# Side-chain substitutions in a minibinder for alpha-ribazole phosphatase

The target is bacterial alpha-ribazole phosphatase: MDIYIVRHTTPHIDKGICYGQSDLELISSYPEEFQVILDTIPKGDYHIISSPLQRCSAFAKAYKSPITYDNRLLELNFGDWELMPWNDIPQKDIEPWMNDFVNVRVPNGESYIDLTTRVYSFFEELIQSELAQPVIIVTHAGPIRSLLAKLLKIPLEKSFRIKIQYGDVIHLKKEDNDIKVITKIPIS

The starting minibinder is: QDEDDREPLTPEEAERLKKAFAKEFPSLVKFVEMMMADEEFLRIAGDAENAEELYRALKRYFGRQFN

Predicted complex (target, then binder):
Amino acid sequence: MDIYIVRHTTPHIDKGICYGQSDLELISSYPEEFQVILDTIPKGDYHIISSPLQRCSAFAKAYKSPITYDNRLLELNFGDWELMPWNDIPQKDIEPWMNDFVNVRVPNGESYIDLTTRVYSFFEELIQSELAQPVIIVTHAGPIRSLLAKLLKIPLEKSFRIKIQYGDVIHLKKEDNDIKVITKIPIS
Amino acid sequence: QDEDDREPLTPEEAERLKKAFAKEFPSLVKFVEMMMADEEFLRIAGDAENAEELYRALKRYFGRQFN
């Protein structure tokens, strides 16, 4: 069974602004970015699963197929830091999180292990399901990095070294109880 | 994006800035050392001249990894 995981395309937001579950729009050139992804994934009938945020769902709707939305595919909840410039977050507030972003929760938000727990729950449920069709999953950088860290046996505290760009497609292949990462993943 | 095209910190600059950073931000020394293995961080920090500027570059770099 083939699984294609898509990171949403470029959101409409200034550089250096913190966001996670804030429901951003896409930049006006999104149709060109969508076409690149559509050309990358083989033509066929897919089971479509998406984060409910519009930067993901907009691409999922390009397939004109029924979409399953799953909240476990949401980006990290950055809580009180949502839509703040990263440089405006006070040192006393951000420093504990930077020192241990895996375990420390953003105020009124999530830790990376909170995100990883819900993403792994989703993925384990998916691979145990008896789906007949290949799957397209539309999500965010955080969920993709957490999943790839598991599959590539990279410690979560080093997951930021996994380089994922807007519009990237990660191809996985499930054979029996084995999951192979087919796409070559840049690791710094 | 202009930060992505910036010349990265040289090894000499990175070592000097790390020493200054350790004095002002001792709790983050291991973290910044880990980030200095990443060329993307070295480019974002390429114009940093002191510990505070390195710290601001670290915040911008780290934010990129979670979006």

All the structures and binding effects described here come from prediction, not measurement.

1. The D38L variant is predicted to bind the target far worse than the starting sequence, which remains the working design. Asp38, in a binder loop, forms a salt bridge with the target's Lys163, and leucine has no charge to offer that lysine. Losing the pair is a plausible cause, but the variant cannot be placed reliably on the target, so its new contacts are unknown.

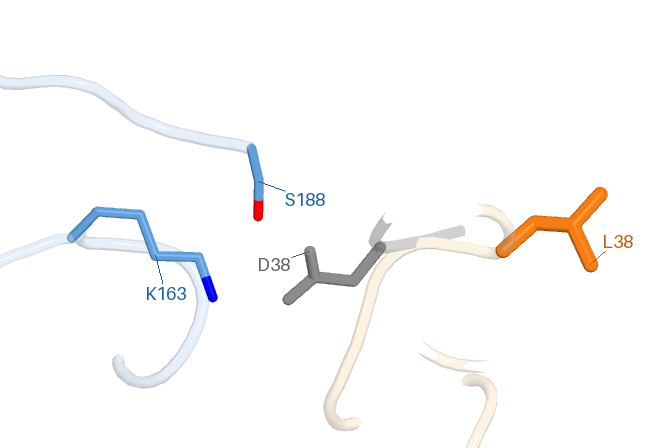
D38L laid onto the earlier design's pose, with the old side chain in gray, the new one in orange, and target residues Lys163 and Ser188 in blue. Only one of the repeated predictions is pictured each time, with dashes for its possible hydrogen bonds; the text counts only contacts that most of the models share.

2. In the F66V variant, the binder's modelled hold on the target is weaker. The binder's loop residue Phe66 rests among the target's aromatic Phe78, Trp97 and Phe101. Valine keeps Phe78 but otherwise meets Trp86 and Phe160, and among several shifts elsewhere, binder Asp38 loses its salt bridge. A small, branched side chain probably fills this aromatic site poorly. Phe66 stays.

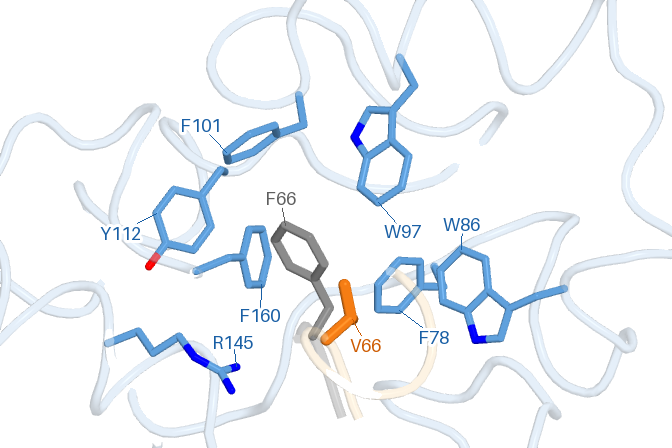
F66V among target residues including Phe78, Trp86, Trp97, Phe101 and Phe160.

3. Predicted binding strength for the F66L variant is lower than for the working design. Leucine reaches the same target residues as valine and also retains Trp97, though it too loses Phe101. With both aliphatic replacements falling short, the site seems to prefer the size or flat face of a ring, and Phe66 is again retained.

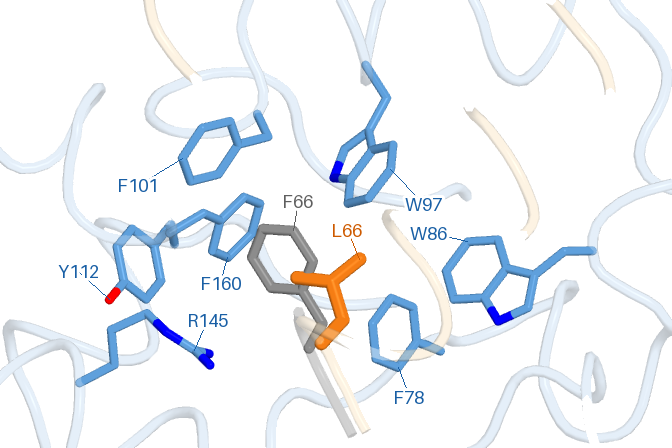
F66L with the target's Phe78, Trp86, Trp97, Phe101 and Phe160 around it.

4. Q1M is expected to make little difference to binding. Gln1, at the binder's N-terminus, only grazes the target's Lys15, and methionine finds no lasting partner. The neighboring binder residue Asp2 gains a salt bridge to Lys15 without any evident benefit, so the substitution is not carried forward.

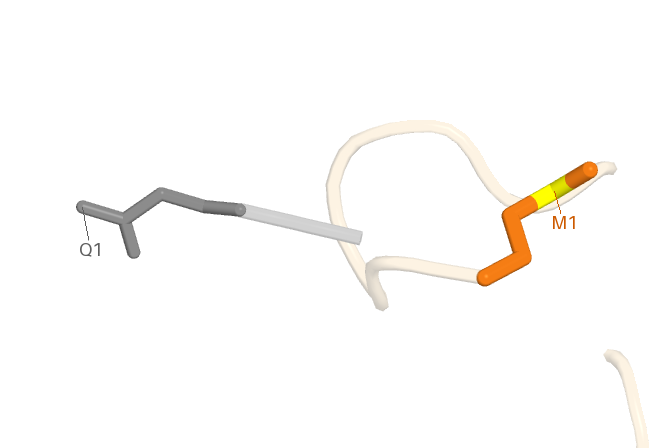
Q1M with the old binder laid onto the new pose and no target residue near enough to draw.

5. The Y55F variant is predicted to bind the target better, and it becomes the working design. In the binder's helix 4, Tyr55 leans on the target's Gln91, while phenylalanine also reaches Ile94 and Met98. Removing the hydroxyl may let the ring settle against these nonpolar side chains. Elsewhere, binder Lys59 gains hydrogen bonds to the target backbone at Trp86 and Ile89, although binder Gln65 loses its bond to target Lys163.

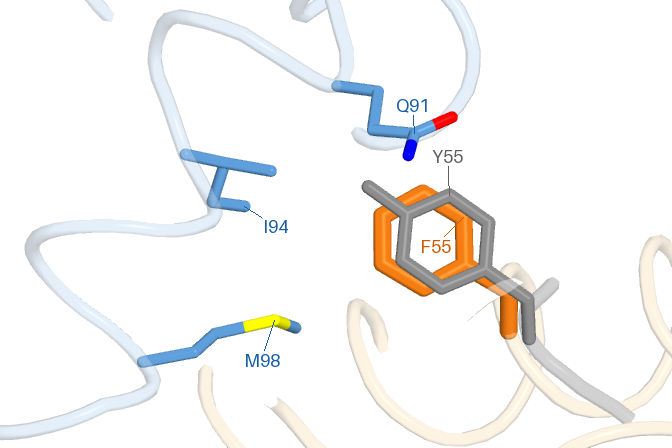
Y55F beside the target's Gln91, Ile94 and Met98.

6. In the F55D variant, the binder's computed hold on the target is far weaker. Aspartate gives up the ring's contacts with the target's Ile94 and Met98 and scarcely reaches Gln91. The binder's Lys59 and Asn67 lose hydrogen bonds as well. A short, charged group is probably a poor match for this largely nonpolar patch, and Phe55 stays.

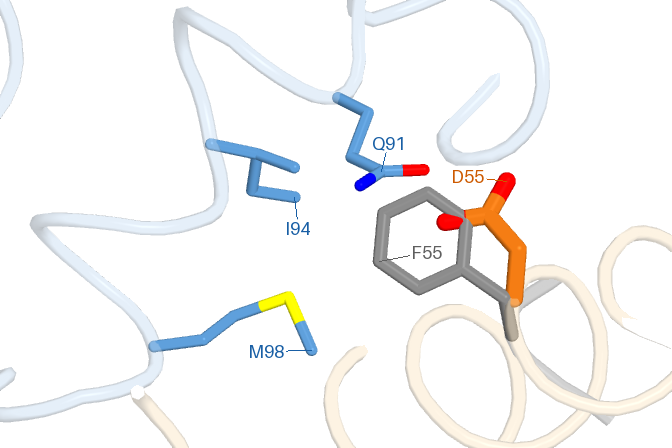
F55D beside the target's Gln91, Ile94 and Met98.

7. Modelled binding strength for the Q65G variant is lower than for the working design. Gln65, in binder helix 4, hydrogen-bonds to the target's Arg145 through both backbone and side chain, and lies against Arg145 and Phe160. Glycine preserves only the backbone bond. The missing side chain likely explains the drop, perhaps along with glycine's tendency to loosen helices, so Gln65 is kept.

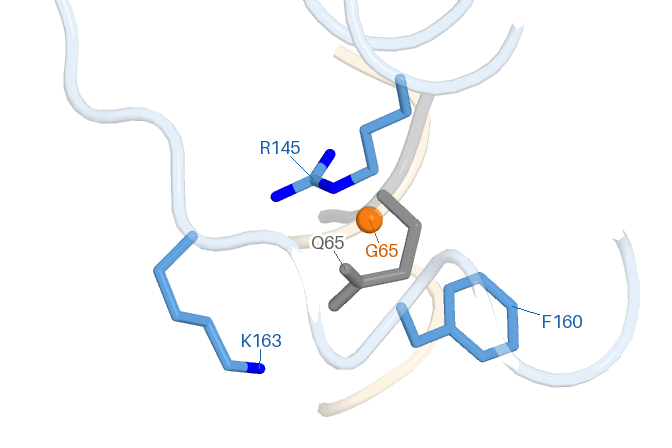
Q65G with target residues Arg145, Phe160 and Lys163.

8. Y61W leaves predicted binding about where it was. Tyr61, also in binder helix 4, sits against the target's Phe160, and tryptophan does the same. Either aromatic side chain appears able to cover this spot, and the larger one picks up no new partner. The working design keeps Tyr61.

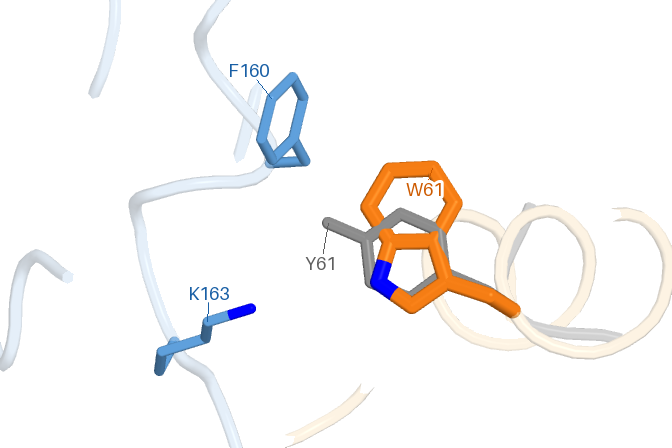
Y61W next to the target's Phe160 and Lys163.

9. The M34K variant is expected to bind the target worse. In the working design, Met34 of helix 2 makes only glancing contact with the target's Glu157, while lysine just brushes the target's Arg161. Bringing a positive charge near an arginine could be unfavorable, but such faint contacts do not really explain the result. Met34 stays.

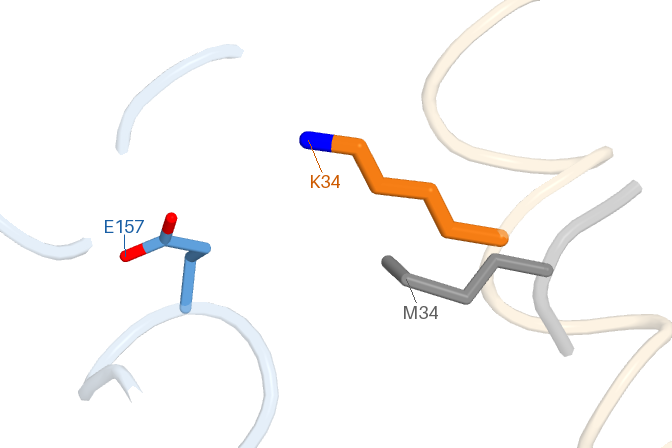
M34K near the target's Glu157.

10. In the F62M variant, the binder's predicted hold on the target is stronger, and Met62 joins the working design. Phe62, in helix 4, contacts the target's Trp97, Met98, Phe101 and Phe160. Methionine keeps the aromatic partners and, in this model, drops Met98. Its flexible chain may fit between the rings more comfortably, though the contacts alone do not account for the gain.

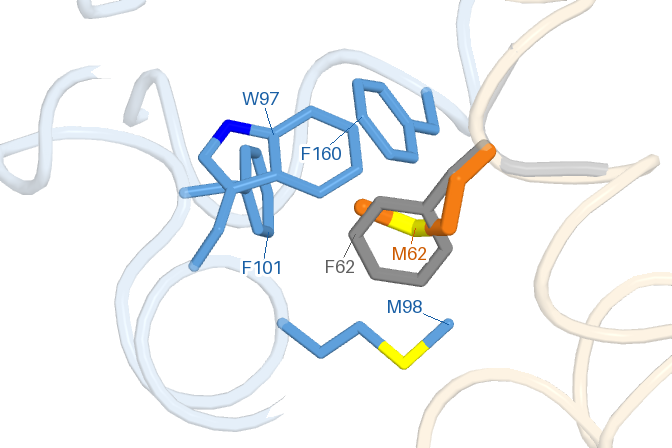
F62M among the target's Trp97, Met98, Phe101 and Phe160.

11. Computed binding strength for the N67S variant seems level with the working design. The binder's C-terminal Asn67 uses its backbone to hydrogen-bond with the target's Arg7, Glu75 and Ala141, and it both touches and hydrogen-bonds to Tyr19. Serine preserves this arrangement, except that its side chain bonds to Arg7 instead of Tyr19. That looks like an even trade, and Asn67 remains.

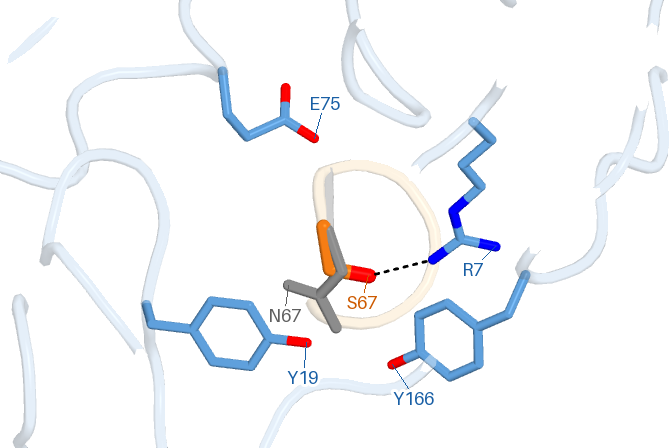
N67S with target residues Arg7, Tyr19, Glu75 and Tyr166.

12. M62R is predicted to make binding far worse. Arginine still lies against the target's Trp97 and Phe101 and adds a hydrogen bond to the Met98 backbone, but it loses Phe160. Binder Gln65 also loses its side-chain bond to target Arg145. Burying a charge in this hydrophobic cluster probably costs much more than the new bond repays, so Met62 is retained.

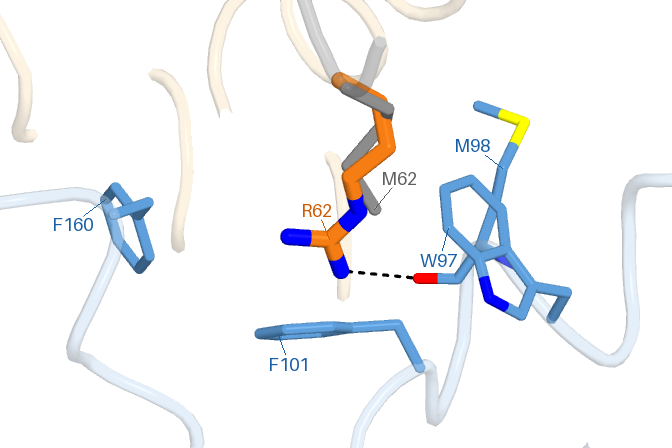
M62R among the target's Trp97, Met98, Phe101 and Phe160.

13. The L28R variant binds the target worse, according to the prediction. Leu28, in a binder loop, nestles against the target's Glu95 and Met98. Arginine forms a salt bridge with Glu95 and a hydrogen bond with Gln91, but leaves Met98. The binder's Phe25 and Phe55 also lose touch with target Gln91 and Ile94, respectively. The new polar contacts apparently cannot make up for the disturbed packing, and Leu28 stays.

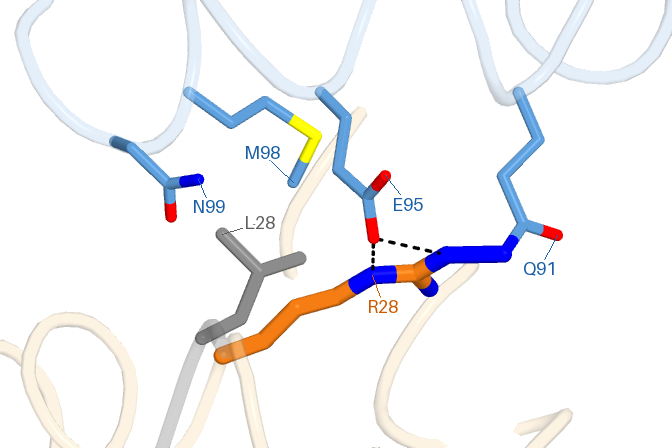
L28R alongside the target's Gln91, Glu95, Met98 and Asn99.

14. In the F31Q variant, the binder's modelled hold on the target is stronger, making this the working design. Phe31, in helix 2, touches the target's Met98 and Phe101. Glutamine keeps Met98, exchanges Phe101 for Asn99 and hydrogen-bonds to the Asn99 backbone. An amide may suit this spot because it can satisfy a backbone polar group. New contacts from binder Leu28, Met35 and Asp38 to target Asn99, Phe160 and Arg161, respectively, could also contribute.

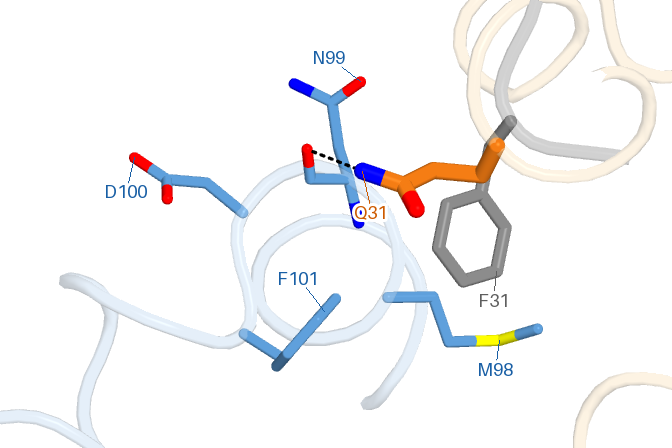
F31Q beside target residues Met98, Asn99, Asp100 and Phe101.

15. Predicted binding strength for the N67W variant is far lower than for the working design. Tryptophan lies against the target's Tyr19 and Trp86 and keeps the backbone bond to Arg7, but the hydrogen bonds to Tyr19, Glu75 and Ala141 disappear. Since serine is tolerated here, the likely problem is bulk that pulls the binder's terminus away from its polar partners. Asn67 is kept.

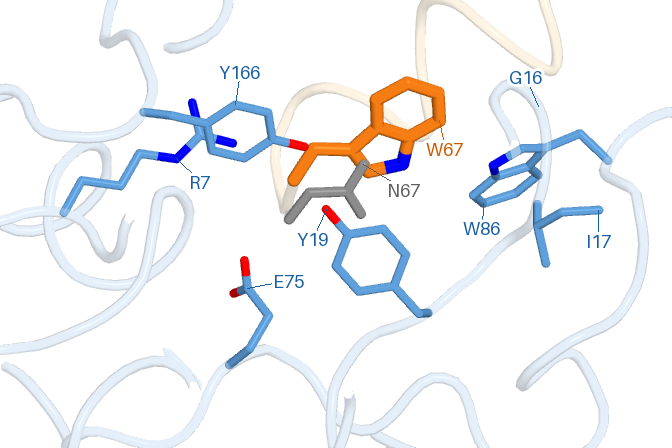
N67W with target residues including Arg7, Tyr19, Glu75 and Trp86.

16. R60L makes no clear difference to computed binding. Arg60, in binder helix 4, only skims the target's Gly16 and Trp86, whereas leucine makes fuller contact with Trp86. Extra nonpolar contact at this apparently peripheral position seems to count for little, and the substitution is left out.

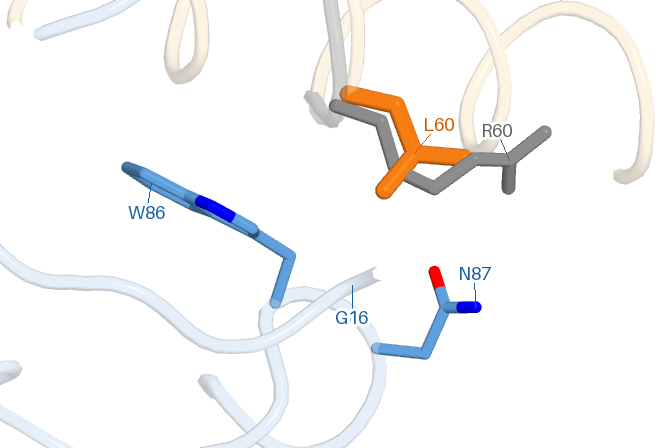
R60L near the target's Gly16, Trp86 and Asn87.

The best design in the series carries F31Q+Y55F+F62M and is predicted to bind far better than the starting design, with a confidently modelled interface. Its sequence is: QDEDDREPLTPEEAERLKKAFAKEFPSLVKQVEMMMADEEFLRIAGDAENAEELFRALKRYMGRQFN

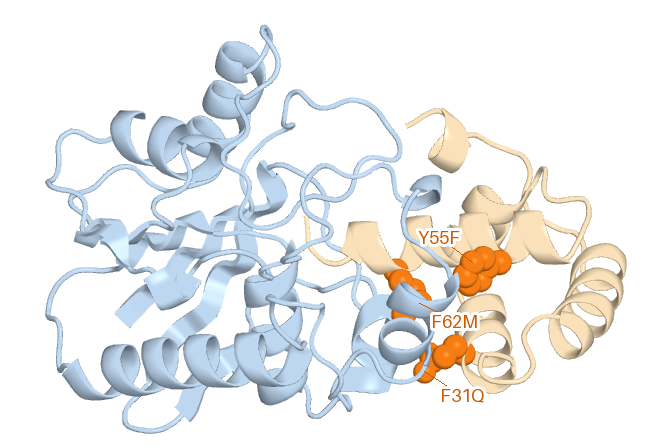
The whole final complex, with the target in pale blue, the binder in pale orange and the side chains of F31Q+Y55F+F62M as orange spheres.

For this target, the predictions favor a hydrophobic center with a well-fitted side chain at each position. Binder position 55 does best with phenylalanine, against the target's Gln91 and Met98. Position 62 prefers methionine to phenylalanine among the target's Trp97, Phe101 and Phe160, while position 66 prefers phenylalanine to valine or leucine beside the target's Phe78 and Trp97. Leucine at binder position 28 and either tyrosine or tryptophan at 61 extend this nonpolar surface.

Around that center, the predictions favor specific polar partners. The binder's Gln31 bonds to the backbone of target Asn99, its Asp38 pairs with target Lys163, and its Gln65 engages target Arg145. At position 67, a small polar residue, asparagine or serine, lets the binder's backbone reach the target's Arg7, Glu75 and Ala141.

The substitutions most worth avoiding, judging by their large predicted losses, are aspartate at 55, arginine at 62, leucine at 38 and tryptophan at 67. Arginine at 28, lysine at 34 and glycine at 65 are also disfavored, while the changes tried at positions 1 and 60 matter little.